# Mutating a minibinder against adenovirus E1B small T-antigen

The target was the E1B protein, small T-antigen, from Adenoviridae.

Target sequence: MDHLDILIDLRLLRSVIAGASNRTGAWKRRLWLGRLTQLVHNICSENQESFLNSLPGNANFLRLLRTGYFEVYDVFVVPELHLDSPGRVVAALALLVFILNDLDAHSAASGFDSGFLIDRLCVPLWLKARAYKITQSSRTNLQPSSSPDKTTPTSSQ

Starting minibinder sequence: GKTYLERLEELYEELFAEFAFDGSEAEYEEYVRVFARYALARMDEGKSPPALRRAVRAEMRRRQAAR

All the structures and binding outcomes here came from a model's predictions, and none was measured in an experiment.

Round 1. The first mutation was Y28Q, in the binder's second helix. By the model's reckoning, this variant was a far stronger binder than the starting design. Tyrosine had rested against the target's I134, and the slimmer glutamine did the same. The differences lay farther along the helix, where the binder's A36 came into contact with the target's L127 and its V32 lost touch with the target's A131. Removing the bulky ring may have let the helix settle more comfortably against the target. The Y28Q variant became the current lead.

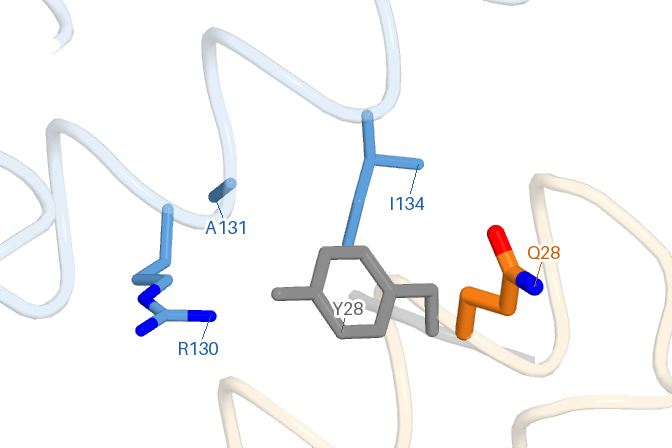
Y28Q beside the target's R130, A131 and I134, with the old side chain in gray, the new one in orange and target residues in blue. Here and below, any dashes link polar atoms that lie close in one sampled model; the description keeps to bonds found in a majority of the models.

Round 2. Following M43L, also in the second helix, the predicted complex was much less stable than that of the current lead. Methionine had lain against the target's D119, R120 and V123, whereas leucine no longer reached D119. The binder's V32 traded the target's L127 for A131, its L40 lost V123, and its D44 gained packing against R120. Both side chains are hydrophobic, but leucine is shorter and branched, so this spot may depend on methionine's reach and flexibility. The mutation was dropped.

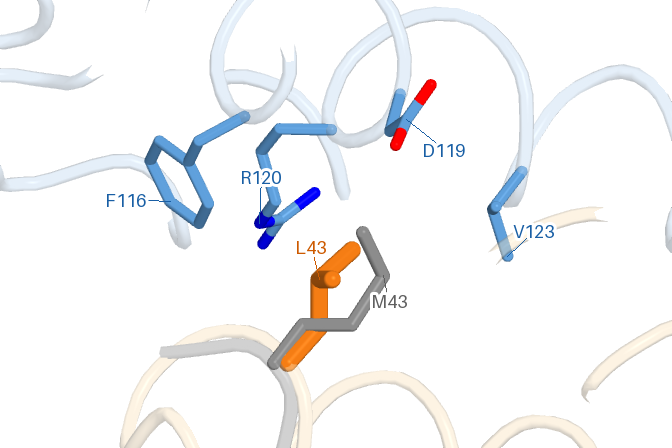
M43L with the target's F116, D119, R120 and V123.

Round 3. With L40P, predicted binding suffered badly relative to the current lead. Leucine had covered the target's R120, V123 and P124, while proline only grazed D74 and R120. The binder shifted: its Y4 met the target's F116, D119 and R120, its L5 left R14, and its E6 lost both packing and a salt bridge with R11. Proline lacks the backbone hydrogen that a helix uses for hydrogen bonding, so it probably strained the second helix as well as uncovering a nonpolar patch. L40 stayed.

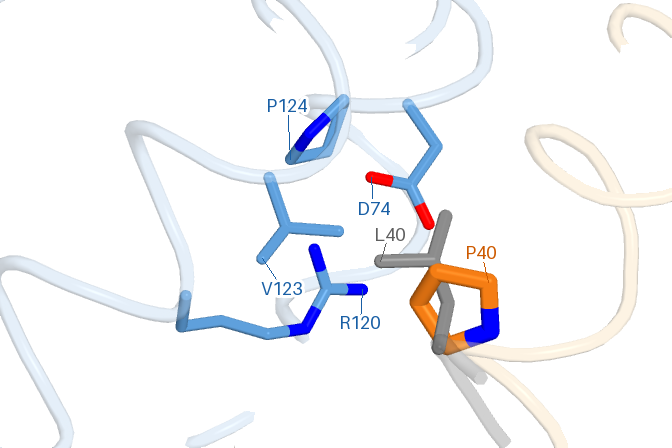
L40P with the target's D74, R120, V123 and P124.

Round 4. Binding-wise, the D44E variant was predicted to be severely impaired compared with the current lead. Aspartate at this second-helix position had formed a salt bridge with the target's R120, and glutamate formed one too. The only other difference was a new contact between the binder's V32 and the target's A131, so the contacts did not explain the drop. The longer side chain may have held its charge in a less favorable geometry, but that is a guess. The aspartate was retained.

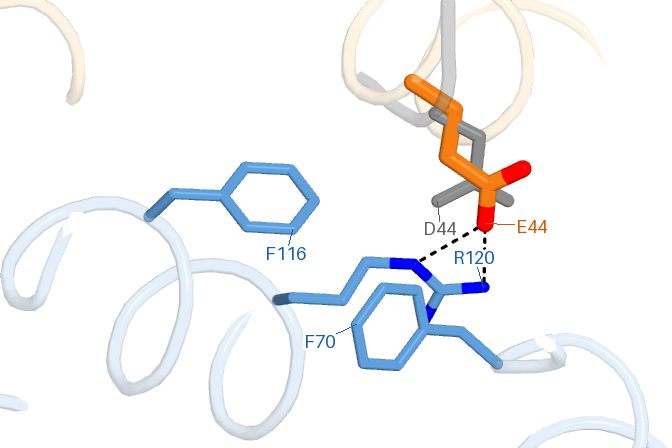
D44E near the target's F70, F116 and R120.

Round 5. The model rated E9D, in the first helix, a far weaker binder than the current lead. Glutamate had hydrogen-bonded to the backbone of the target's L10, nestled against L10 and W126, and formed a salt bridge with R130. Aspartate kept W126 and R130 but lost L10 altogether, and the binder's E25 also stopped packing against the target's S138. Escaping the nearby negative charge of the target's own D9 did not make up the difference. Glutamate's extra carbon was probably needed to reach the backbone, and the mutation was discarded.

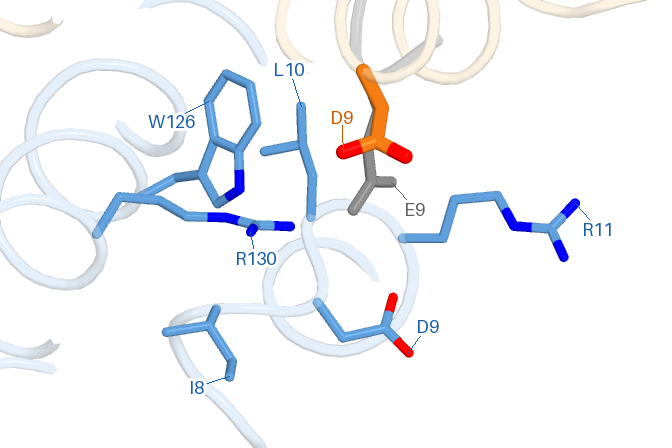
The binder's E9D among the target's D9, L10, W126 and R130.

Round 6. After M43G, the modelled complex was far less stable than the current lead's. The model could not place this variant on the target with confidence, so there were no new contacts to interpret. Glycine has no side chain to replace methionine's packing against the target's D119, R120 and V123, and it also tends to loosen helices. Either effect could have contributed, and M43 was kept.

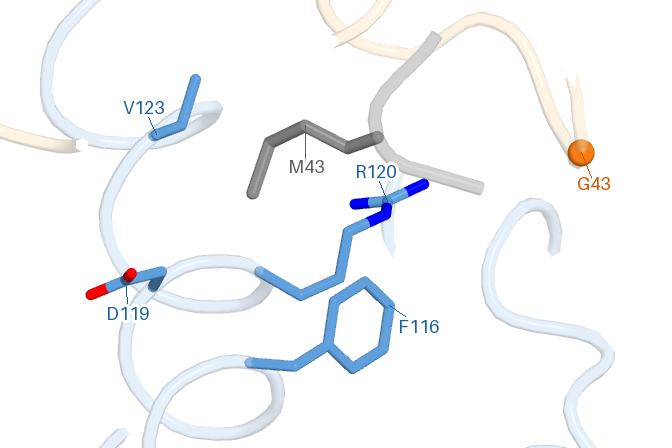
M43G, overlaid on the earlier design's pose, with the target's F116, D119, R120 and V123.

Round 7. As for L8P, computed binding fell far below that of the current lead. From the first helix, leucine had pressed against the target's V123 and W126. Proline made only glancing contact with W126, and the binder adopted a different pose. Lost hydrophobic contact and a distorted helix were both plausible causes, which a proline substitution cannot tell apart. The leucine remained.

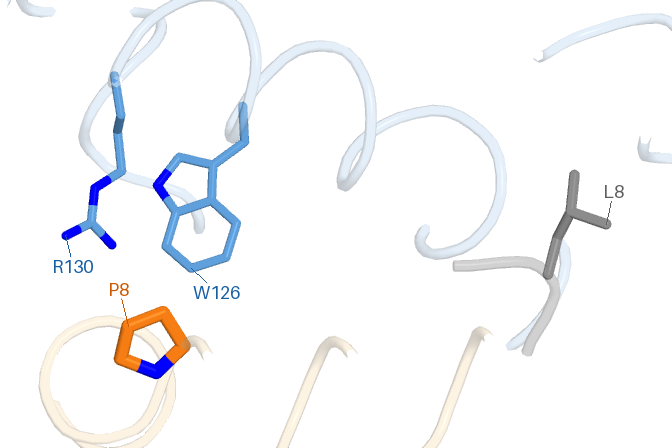
L8P near the target's W126 and R130, with the old binder overlaid on the new pose.

Round 8. The L40E variant was greatly impaired in predicted binding next to the current lead. No reliable binding pose emerged. Leucine had sat against the target's V123 and P124 as well as R120, and although an acid might seem a natural partner for that arginine, the rest of the patch is nonpolar. The likely problem was the cost of stripping water from a charged group to lay it on such a surface. The mutation was not kept.

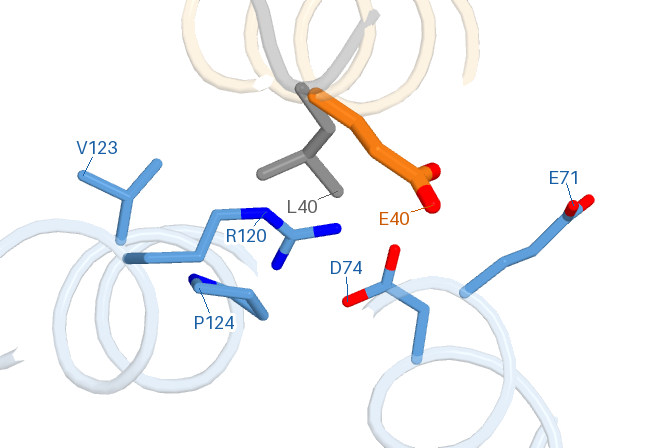
L40E, overlaid on the earlier design's pose, with the target's E71, D74, R120, V123 and P124.

Round 9. By the model's estimate, M43S made a much weaker binder than the current lead. Its position on the target was too uncertain to read contacts from. Serine is small and polar, and presumably could not fill the space methionine had occupied beside the target's D119, R120 and V123. Together with the leucine and glycine results, this suggested a need for a long nonpolar side chain. The current lead stood.

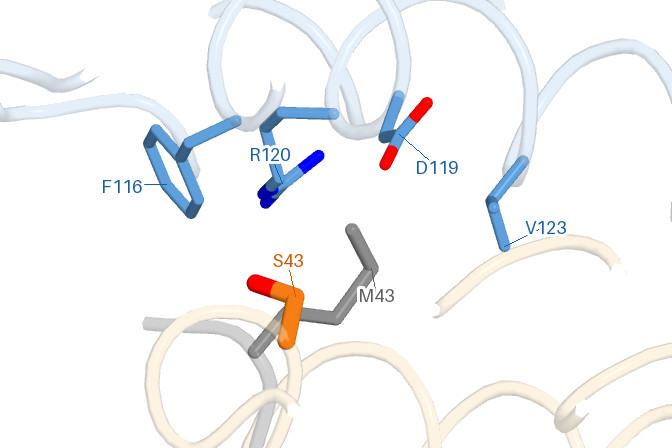
M43S, overlaid on the earlier design's pose, beside the target's F116, D119, R120 and V123.

Round 10. Following R42Y, in the second helix, the complex was predicted to be more stable than the current lead's. Neither arginine nor tyrosine made lasting contact with the target, so the interface offered no explanation. An indirect effect was possible, such as steadying the stretch of helix that carries the binder's L40, M43 and D44. The mutation was carried forward, and the current lead now held both Y28Q and R42Y.

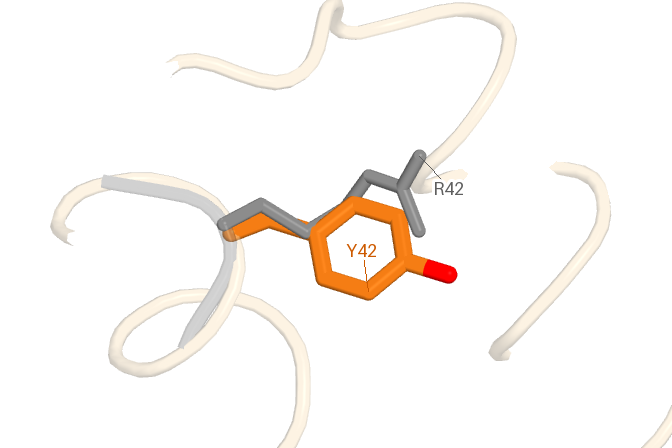
R42Y on the binder, with no target residue close enough to be drawn.

Round 11. When it came to M43Y, modelled binding suffered heavily against the new current lead. The model settled on no trustworthy arrangement of the two proteins. Tyrosine has plenty of bulk, but its rigid ring may not fit where methionine had threaded between the target's D119, R120 and V123. With small, branched and aromatic replacements all faring poorly, shape seemed to matter as much as size. Methionine stayed in place.

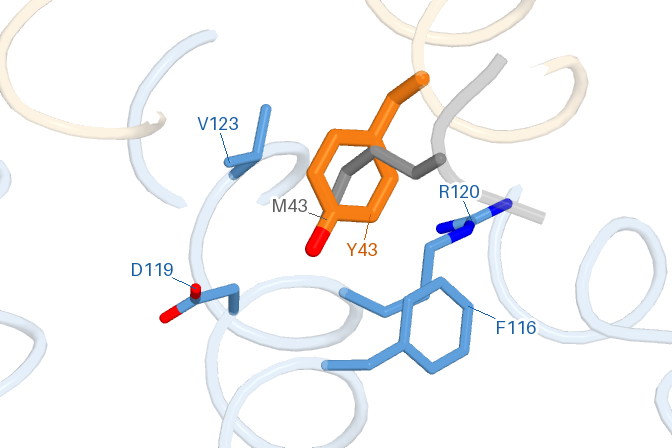
M43Y with the target's F116, D119, R120 and V123.

Round 12. In predicted binding, the E13W variant was essentially unchanged from the current lead. Glutamate, in the first helix, had formed a salt bridge with the target's R130, and tryptophan leaned against that arginine instead. The binder's E9 also lost its salt bridge to R130, and its F35 lost contact with the target's W126. Either the ring's packing offset those losses, or they had contributed little to begin with. The mutation was not adopted.

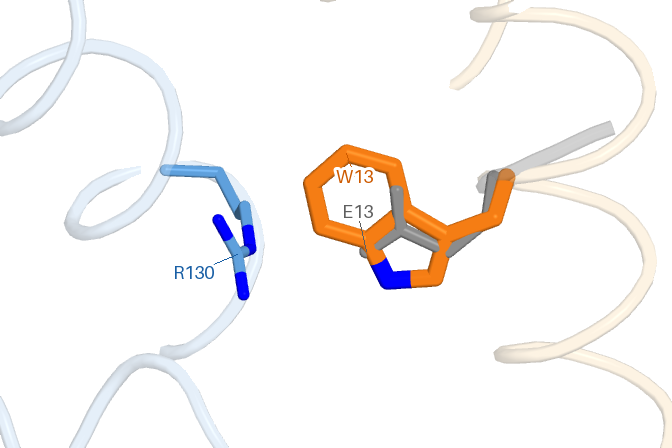
E13W beside the target's R130.

Round 13. The model judged E25D, in the second helix, about as good a binder as the current lead. Glutamate had both touched and hydrogen-bonded to the target's S138. Aspartate preserved the hydrogen bond and rested against the target's I134 instead. The same shortening had been costly at the binder's position 9, perhaps because there it broke a hydrogen bond that the shorter acid could not remake. The current lead kept E25.

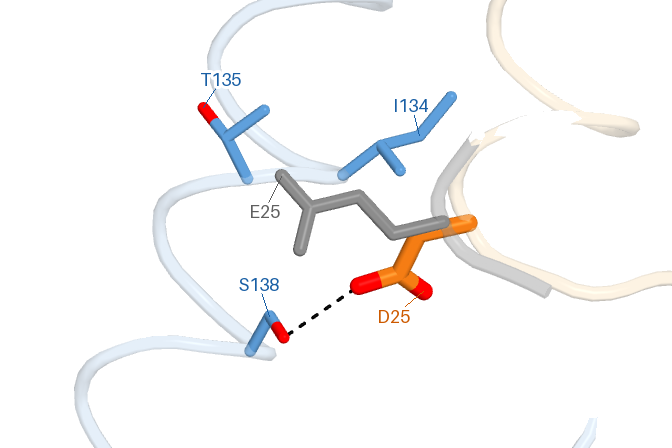
E25D with the target's I134, T135 and S138.

Round 14. After L5A, in the first helix, the computed complex was about as stable as the current lead's. Leucine had spanned the target's L10, R14 and D119, while alanine reached only L10. The lost contacts were with charged residues, which may offer a leucine little hydrophobic reward. A side chain can look well connected and still add little to predicted binding. With no gain, the mutation was left behind.

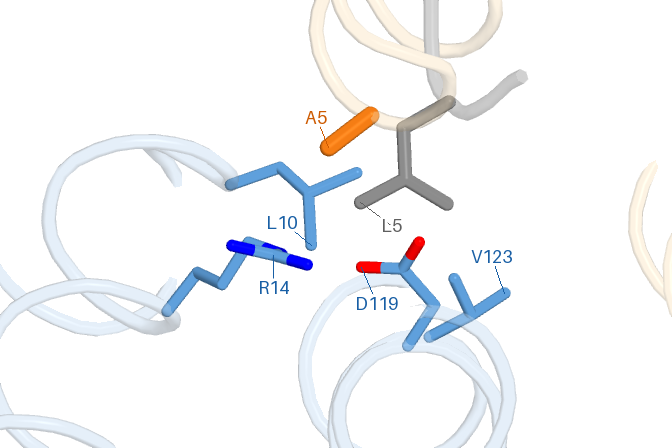
L5A with the target's L10, R14, D119 and V123.

Round 15. With V34T, predicted binding was largely unaffected relative to the current lead. This second-helix position had no consistent contact with the target before or after. Threonine has nearly the shape of valine, with a hydroxyl in place of a methyl group, and so modest a change away from the interface probably disturbed little. The valine was retained.

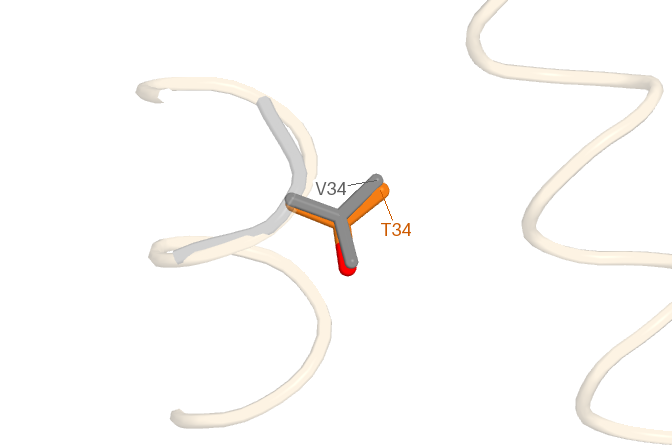
V34T on the binder, with no target residue near enough to be shown.

Round 16. Binding-wise, L5S was predicted to be roughly level with the current lead. Serine stayed against the target's L10, gave up leucine's packing with R14 and D119, and formed a hydrogen bond to D119. That bond brought no evident advantage, possibly because water can satisfy the same groups. Like alanine, serine suggested that the binder's position 5 did not need a large hydrophobic residue. The current lead was unchanged.

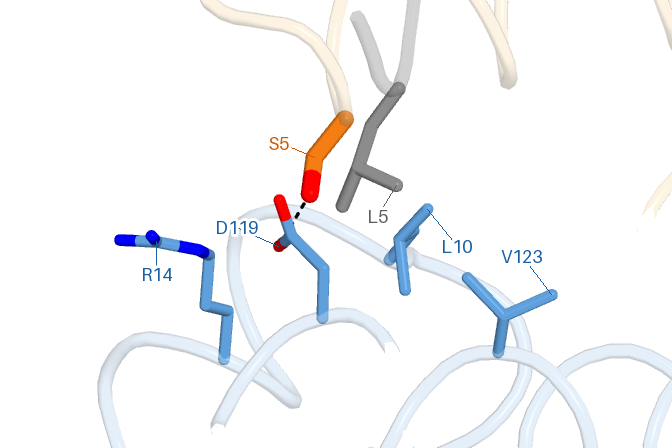
L5S beside the target's L10, R14, D119 and V123.

Round 17. By the model's reckoning, the L40Y variant bound about as well as the current lead. Tyrosine maintained leucine's contacts with the target's R120, V123 and P124 and extended to D74, while the binder's F35 lost touch with the target's W126. Unlike proline or glutamate, tyrosine offers a broad, uncharged surface on an ordinary helical backbone, which may be all this position required. It offered no clear benefit, so leucine stayed.

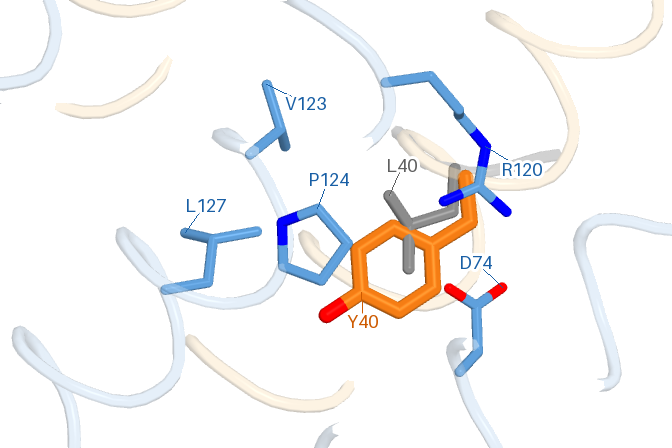
L40Y with the target's D74, R120, V123, P124 and L127.

Round 18. Following E25Q, the predicted complex was about as stable as that of the current lead. Glutamine touched the target's S138 and hydrogen-bonded to it, just as glutamate had. Taken with E25D, this implied that neither the negative charge nor the exact length was important here, at least among side chains able to make that bond. The mutation was not carried forward.

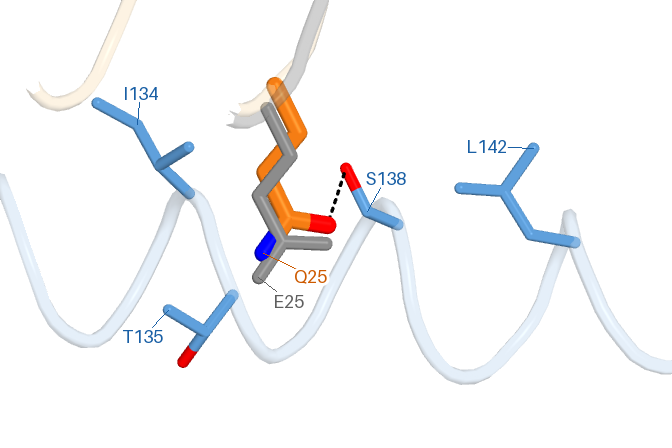
E25Q with the target's I134, T135, S138 and L142.

The best design overall was the variant from round 10, carrying Y28Q and R42Y. Its predicted binding was far better than the starting design's, and its interface was modelled with confidence.

Final sequence: GKTYLERLEELYEELFAEFAFDGSEAEQEEYVRVFARYALAYMDEGKSPPALRRAVRAEMRRRQAAR

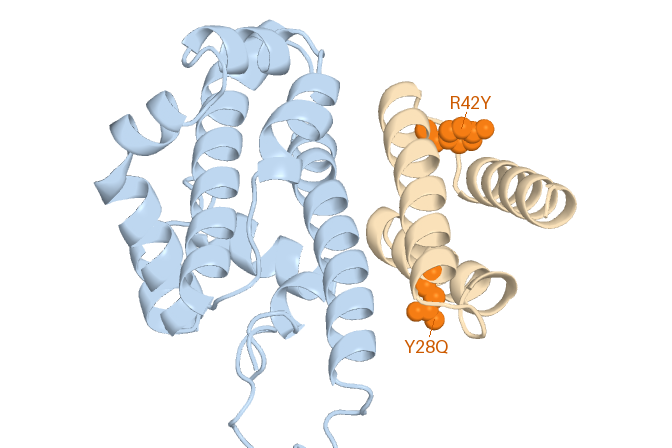
The whole final complex, with the target in pale blue, the binder in pale orange and the side chains changed by Y28Q and R42Y as orange spheres.

Against this target, the predictions favored a pair of helices laying nonpolar side chains across the target's V123, P124, W126 and L127. The binder's position 43 was especially demanding and called for long, flexible methionine, since leucine, glycine, serine and tyrosine all fell far short. Position 40 suited a large uncharged residue, either leucine or tyrosine. The binder's L8 belonged to the same surface, though it was compared only with proline. Its Y12, V32, F35 and A36 gathered around the target's L127 but were never varied, so their preferences remained unknown.

Among the polar contacts, the predictions favored acids of particular lengths: glutamate at binder position 9, reaching the backbone of the target's L10, and aspartate at position 44, paired with the target's R120. The salt bridge from the binder's E6 to the target's R11 was not tested directly. Glutamine was strongly preferred to tyrosine at position 28, beside the target's I134, and tyrosine was preferred to arginine at position 42 despite making no steady contact. Binder positions 5, 13, 25 and 34 accepted the replacements tried. What the predictions advised against was proline in the contacting helices, a negative charge at position 40, and the assumption that a conservative swap would be harmless at position 9, 43 or 44.